# Fitting a minibinder to cysteine dioxygenase, swap by swap

A protein surface that mixes oily rings with charged groups poses a chemical problem: a binder has to cover the rings without leaving their polar neighbors stripped of water and short of partners. This site on a cysteine dioxygenase from Chromadorea, made largely of loops, posed that problem for a 78-residue minibinder.

Target sequence: MDLKTLILTLREIFEDDHINVEEVRRVLESYKSNFNDWKQFAKFDEHKYTRNLVDIGNGKYNLMILCWGPGMASSIHDHTDAHCFVKMLDGCLTETRYDWPKGDDEPLGVLQSTTYEQNGVSYMSDELGLHRMENRSHSNGAVSLHLYIPPYDTCNMFDERTGRKTKCTVTFYSKYGEKVDYRGAKNGVTSVPTPTPPNINNMPLVSRS

Starting binder: MEDNLTPEERAEYQRWRAEIRQIYLDNLERATEAFQRWEETGEYDREVFPGYDLDDPEQRRRLRELVQYYLRERAAAQ

Co-folded model of the target and the binder:
Amino acid sequence: MDLKTLILTLREIFEDDHINVEEVRRVLESYKSNFNDWKQFAKFDEHKYTRNLVDIGNGKYNLMILCWGPGMASSIHDHTDAHCFVKMLDGCLTETRYDWPKGDDEPLGVLQSTTYEQNGVSYMSDELGLHRMENRSHSNGAVSLHLYIPPYDTCNMFDERTGRKTKCTVTFYSKYGEKVDYRGAKNGVTSVPTPTPPNINNMPLVSRS
Amino acid sequence: MEDNLTPEERAEYQRWRAEIRQIYLDNLERATEAFQRWEETGEYDREVFPGYDLDDPEQRRRLRELVQYYLRERAAAQ
């Protein structure tokens, strides 16, 4: 199965609003990563991981490719009641899962930590808690395929030490192989629009602890 | 990476990987110089550290670890 066939299969599955998590996992596992399939979407940024939109499934989902420079990590975040599947395309990511905050100014409880290698598939939802994804390599990039059902454009990030949450906007670095043109960057320089909420993609190489 | 790439496709993939690695090595070189200057003078270069808060001890410690990794790798390459 190639990426085009994977997309056609996902679009057929999500013509119905019903989701079967195990069916979707098996479909994602059946795709074997091939650089030629995804190279056009794999755009890296020097300072932050990137989100590169691949397909929207007629509005039923967002399928995207994320590119992670060495040492880059997400915030600890929720998924806004969406299902989240992550498939590794190149390199490795480590997922750390956290419990939901139990009270103010208390550290988030760590539930588990799992390293996913090429073709590995993870599933996450708000029923399972919060998570952070991290590229622990100091020298190699990582590339991952993400499926979010339904789509969302905001989520919360959480302070590991206090459990305090902050609403943030999720945006795209590129869509369908082309970098997004932000109004303030007409000469090809991409920046996060202001005064929008903090962008989850603007987190440093590691979040605060 | 296990794949069904042709030899030409594999060469393209290896070139792509090398380009990505070089971009981040160049970035880490700049960050190392800026971090050492900050330690010596207190000057904070926001162009090199756009996503870091160097007043946060944990972010500062993490960046120092990356800088130390870079310095070890550069010394080993010489």
């Amino acid at each position: 199965m190639d990426l085009k066939t994977l997309i056609l299969t996902l679009r057929e599955i999500f013509e119905d609003d019903h989701i079967n998590v195990e069916e979707v996992r098996r479909v994602l596992e059946s795709y074997k990563s091939n650089f030629n399939d995804w190279k056009q979407f794999a755009k890296f940024d020097e300072h932050k991981y990137t989100r590169n939109l691949v397909d929207i499934g007629n509005g039923k989902y967002n399928l995207m490719i994320l590119c992670w420079g060495p040492g880059m990590a997400s915030s600890i975040h929720d998924h806004t009641d969406a299902h989240c599947f992550v498939k590794m395309l190149d390199g490795c990511l480590t997922e750390t899962r956290y419990d939901w905050p139990k009270g103010d100014d208390e550290p988030l409880g760590v539930l588990q930590s799992t390293t996913y290698e090429q073709n590995g598939v993870s599933y996450m939802s708000d029923e399972l808690g919060l998570h952070r994804m991290e590229n622990r390599s100091h020298s190699n990039g990582a590339v991952s395929l993400h499926l979010y059902i339904p789509p969302y454009d905001t989520c919360n990030m959480f302070d590991e030490r206090t459990g305090r949450k902050t609403k943030c906007t999720v945006t795209f670095y590129s869509k369908y192989g082309e970098k997004v043109d932000y109004r303030g960057a007409k000469n090809g320089v991409t920046s996060v629009p202001t005064p929008t909420p903090p962008n989850i993609n603007n987190m440093p190489l590691v979040s605060r602890s | 990476m296990e794949d069904n790439l042709t030899p030409e496709e594999r060469a393209e993939y290896q070139r792509w990987r090398a380009e990505i690695r070089q971009i981040y090595l160049d970035n880490l070189e700049r960050a190392t110089e800026a971090f050492q200057r900050w330690e010596e003078t207190g000057e904070y270069d926001r162009e090199v550290f756009p996503g870091y808060d160097l007043d946060d001890p944990e972010q500062r410690r993490r960046l120092r670890e990356l800088v130390q990794y870079y310095l070890r790798e550069r010394a080993a390459a010489q």

All structures and binding changes here were computed from predicted interfaces, not measured. A script chose the swaps and applied each set to the running best.

## I20L

The I20L variant was predicted to bind more strongly than the starting binder. This position in the binder's first helix rested against target F44 both before and after the swap. Leucine branches farther from the backbone than isoleucine and generally suits helices better, which may have helped the binder resettle. Its L66 reached target P70 and G71 and its R62 reached target A73, while its W16 left target V143. I20L was carried forward.

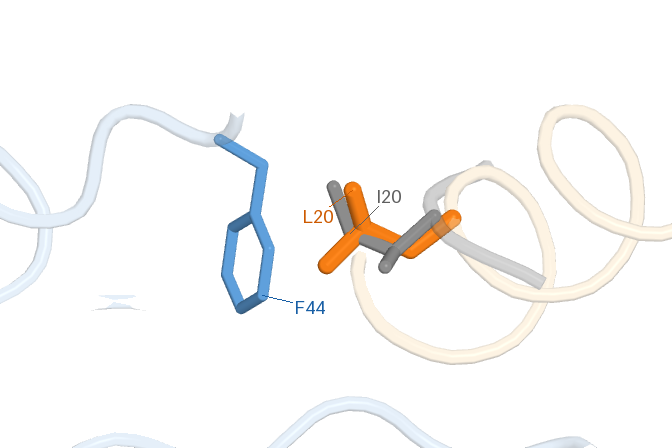
I20L beside target F44, with the old side chain in gray, the new one in orange and the target in blue. Dashes in these pictures mark polar contacts in a single prediction; the text counts only contacts that most of the models share.

## Y24V/R62E/L66F

The modelled interaction of Y24V/R62E/L66F lost a great deal of strength against the running best. Binder Y24 had lain against target F44, E46, G69, P70 and M72 and hydrogen-bonded to the D45 backbone. The small valine met only target P70 and S139. Binder positions 62 and 66 also lost their old partners, so no single swap could be blamed.

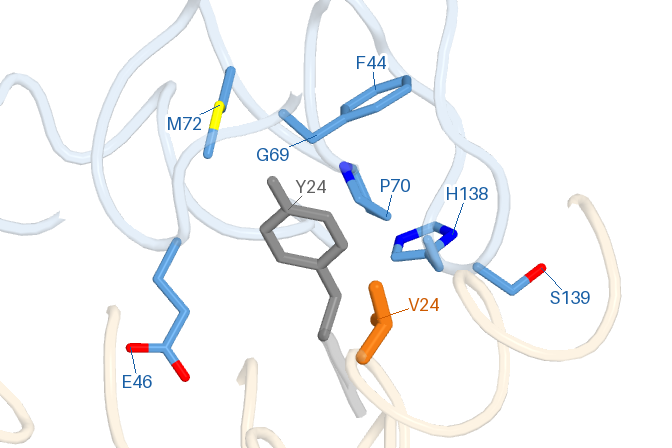
Y24V with target F44, E46, G69, P70, M72, H138 and S139.

## Y13A/D45Y/Y52V

Between Y13A/D45Y/Y52V and the running best, the predicted advantage went to the running best. Binder A13 still touched target F35 but lacked tyrosine's hydrogen bond to target D90, a plausible cost even though binder R17 gained a salt bridge there. Binder Y45 found no lasting partner, and V52 only grazed target P204 and L205.

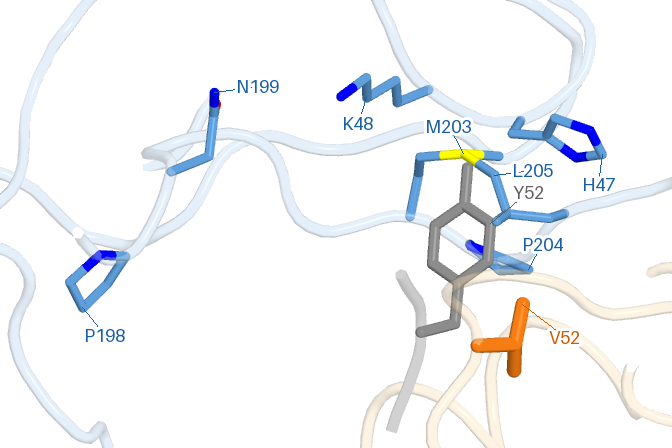
Y52V with target residues including H47, K48, P204 and L205.

## E58D/R62D/L63W

For E58D/R62D/L63W, computed binding was far weaker than that of the running best. The swaps removed like-charge pairings of binder E58 with target E160 and binder R62 with target R132. However, position 62 also lost its contacts with target A73 and E134, and binder L66 came away from target P70, G71 and H138. Those losses may have outweighed any electrostatic relief. Binder W63 formed no stable contact.

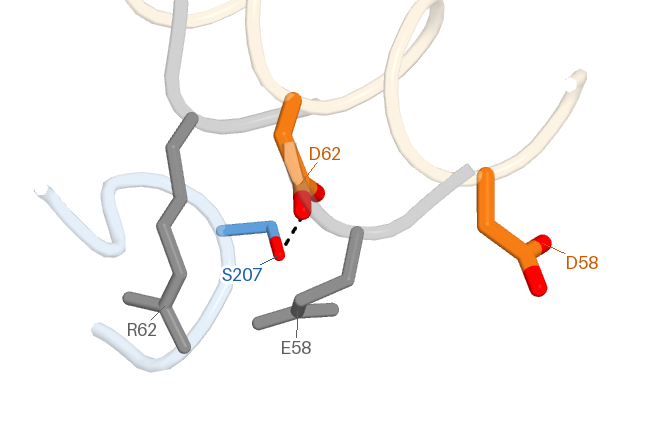
R62D and E58D with target S207, the old binder overlaid on the new pose.

## R62K

The binder with R62K was a weaker predicted hit than the running best. Arginine had leaned on target A73 and E134, whereas lysine merely brushed A73, and binder L66 slipped off target P70 and G71. Since the charge was unchanged, arginine's reach or its broad, flat tip probably mattered.

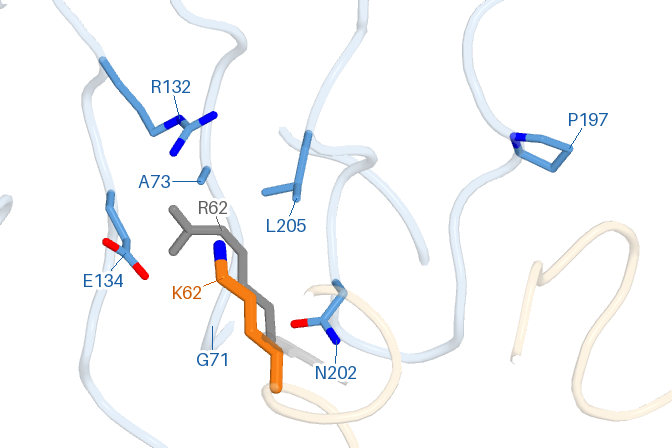
R62K with target residues including G71, A73, R132 and E134.

## Y24L

The Y24L variant was expected to bind much less strongly than the running best. Of tyrosine's partners, leucine kept only target P70, and the hydrogen bond to the target's D45 backbone vanished. This lone swap suggested that hydrophobicity was not enough here: the site seemed to favor a long ring tipped with a hydroxyl.

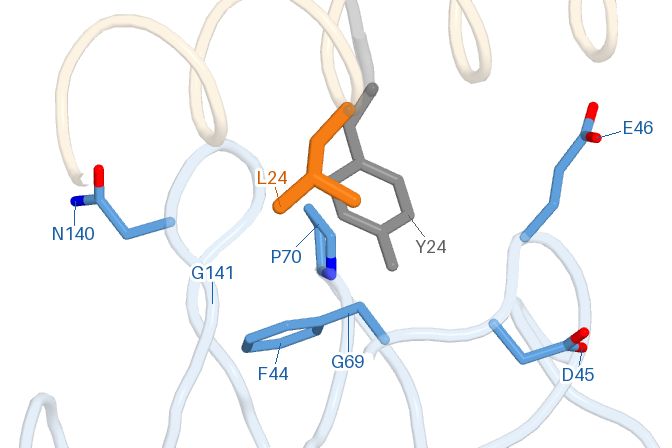
Y24L with target residues including F44, D45, E46, G69 and P70.

## M1W/E29Y/Y69M

With M1W/E29Y/Y69M, the predicted interaction fell far below the running best. Binder M1 had stretched along target S33, N34, F35 and W38, but the bulkier tryptophan met only Q118. Binder M69 retained target H138 and lost S139, while position 29 stayed out of contact. Either end of the binder could have caused the drop.

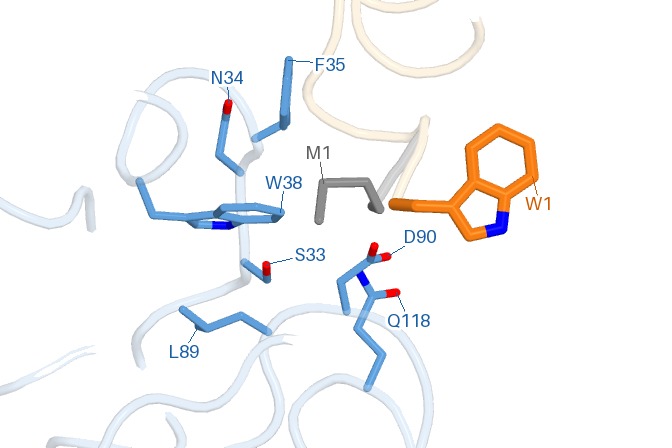
M1W with target residues including S33, N34, F35, W38 and Q118.

## N27T/V48N/L66R

N27T/V48N/L66R held the predicted advantage over the running best. Binder T27 hydrogen-bonded to target E46, which asparagine had hardly reached. Binder R66 gave up target G71 but stayed against P70 and H138, adding hydrogen bonds to the H138 backbone and side chain. Binder position 48 lost a faint contact with target H47.

The new hydrogen bonds offered a likely explanation, although no swap was tested alone. All three joined I20L in the running best.

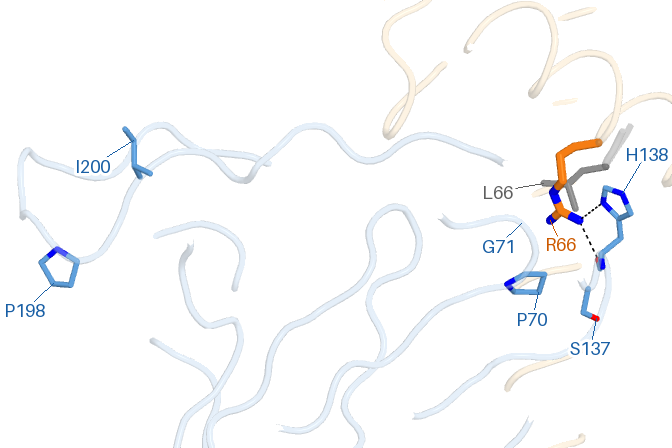
L66R with target residues including P70, G71, S137 and H138.

## W16D

Modelled binding of W16D was much weaker than that of the new running best. Binder W16 had nestled among target F35, W38 and F44. Aspartate touched only F35, and the binder adopted a different orientation. A small, charged group was probably a poor match for this aromatic patch, where it would shed water for little return.

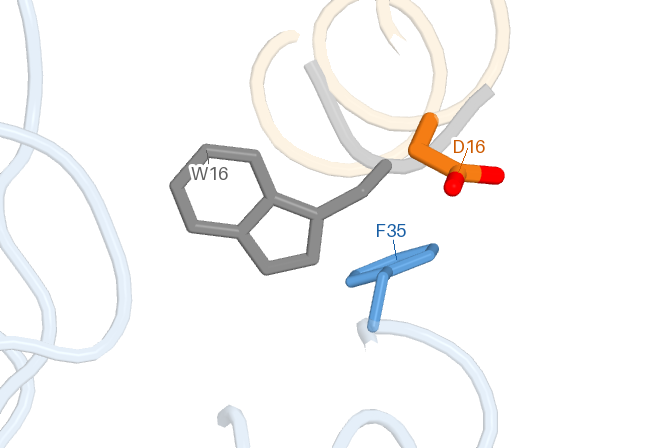
W16D with target F35, the old binder overlaid on the new pose.

## Y69E

The binder with Y69E was a far weaker computed hit than the running best. Its tyrosine had rested against target H138, which glutamate scarcely reached, suggesting that the ring's broad surface mattered. Binder M1 also lost contacts. New hydrogen bonds from binder R62 and R66 to the target backbone at G71 and P70 did not compensate.

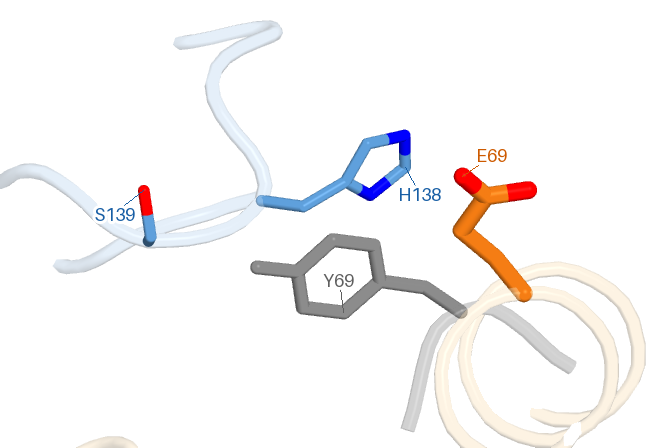
Y69E with target H138 and S139.

## R62Y

The R62Y variant was predicted to bind less strongly than the running best. By now, binder R62 was notable only for sitting near the like-charged target R132, while tyrosine found a contact with target L205. These local changes did not explain the loss, though the distant binder M1 also let go of target S33, N34 and F35.

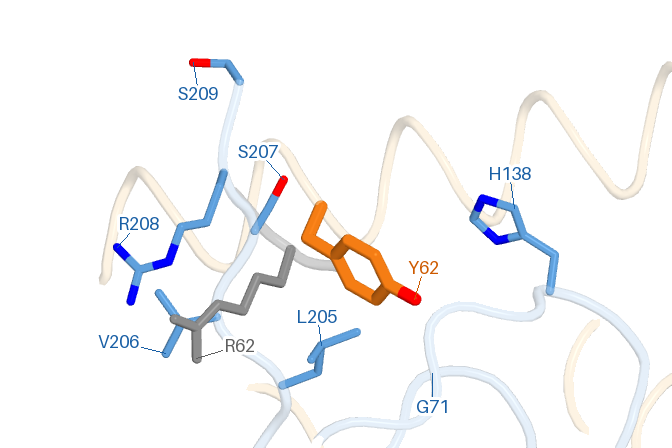
R62Y with target residues including G71, H138 and L205.

## G51L/Q59F/Y69S

The G51L/Q59F/Y69S design lost considerable predicted strength against the running best. Binder L51 settled against target H47 as binder P50 left it, and F59 found no steady partner. Binder S69 made only glancing contact with target H138. That echoed Y69E, although the combined swaps left the cause uncertain.

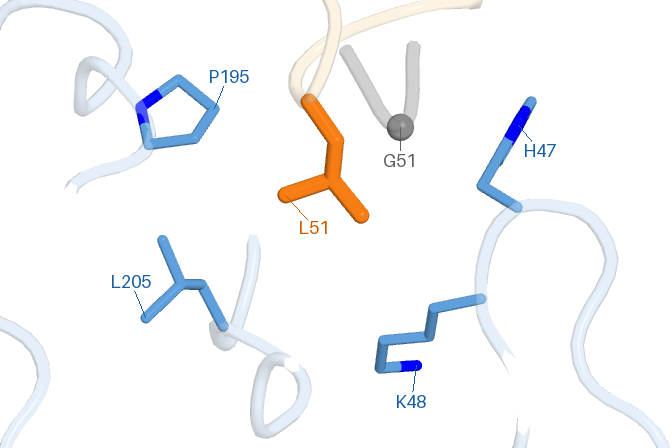
G51L with target H47, K48, P195 and L205, the old binder overlaid on the new pose.

## Y13V/G51Y/Y52E

Set against Y13V/G51Y/Y52E, the running best kept the computed advantage. Like alanine earlier, binder V13 touched target F35 but lost the hydrogen bond to D90. Neither Y51 nor E52 of the binder engaged the target. The missing hydroxyl was again a suspect, but both designs also replaced binder Y52 and loosened its M1.

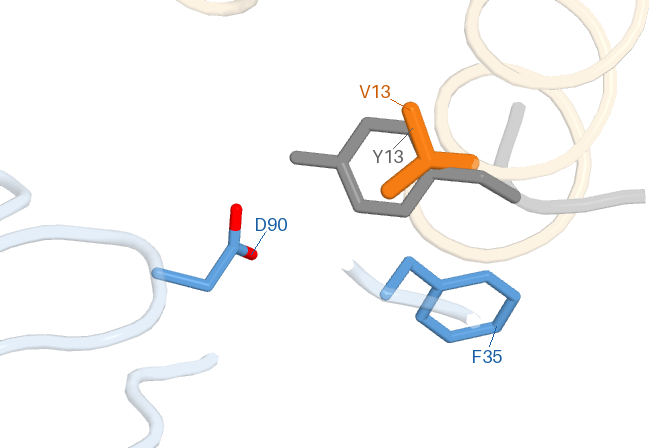
Y13V with target F35 and D90.

## Y24R

For Y24R, predicted binding was far weaker than that of the running best. Arginine kept target G69 and P70 but lost F44, E46, M72 and the hydrogen bond to the D45 backbone. No salt bridge formed with target E46. A long, flexible hydrogen-bond donor apparently could not replace tyrosine's rigid ring.

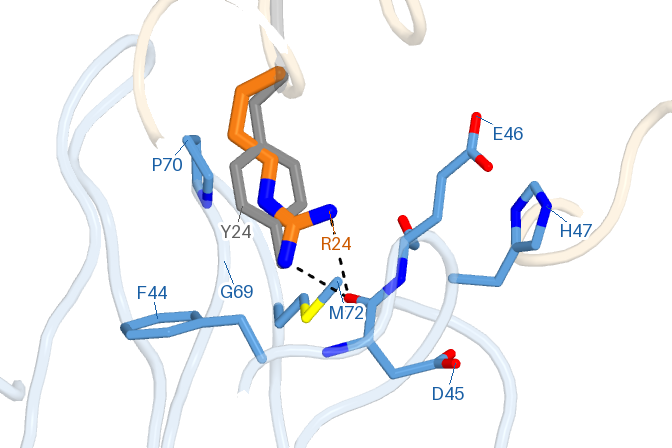
Y24R with target F44, D45, E46, H47, G69, P70 and M72.

## W16F

The binder with W16F was predicted to be comparable to the running best. Phenylalanine preserved the contacts with target F35, W38 and F44 and added A42, so a smaller aromatic ring appeared sufficient. With no clear gain, the swap was not kept.

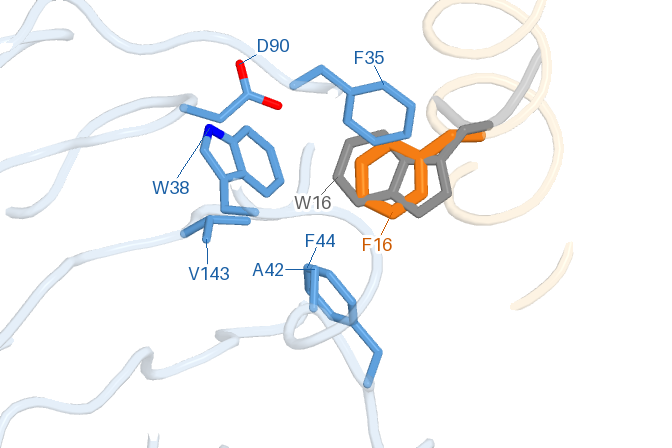
W16F with target F35, W38, A42, F44, D90 and V143.

## What this target wanted from a binder

The overall best design was I20L/N27T/V48N/L66R. It had a confidently modelled interface and far better predicted binding than the start.

Final binder: MEDNLTPEERAEYQRWRAELRQIYLDTLERATEAFQRWEETGEYDRENFPGYDLDDPEQRRRLRERVQYYLRERAAAQ

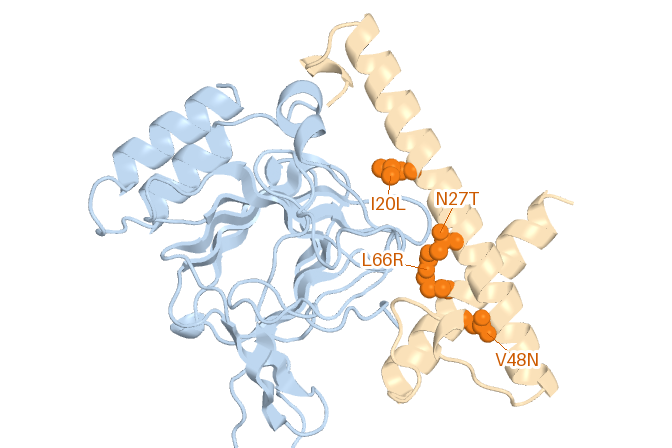
The final complex, with the target in pale blue, the binder in pale orange and the I20L/N27T/V48N/L66R side chains as orange spheres.

On the binder's first helix, the predictions favored tyrosine at 24, spanning the target loops around F44 and P70, and an aromatic ring at 16 against target F35, W38 and F44. Between them, leucine was preferred to isoleucine at 20. Polar contacts bordered this core: binder Y13 and R17 met target D90, binder T27 and R30 met target E46, and binder E12 met target K39, though none was tested in isolation.

On the second helix, the predictions favored tyrosine at 69 against target H138 and, less certainly, a hydrogen-bonding arginine at 66. Arginine at 62 outperformed lysine and tyrosine, for reasons the contacts only partly explained.

The swaps to avoid, by these predictions, were those that replaced the rings at binder positions 16, 24 and 69 with charged side chains, or the ring at 24 with an aliphatic one.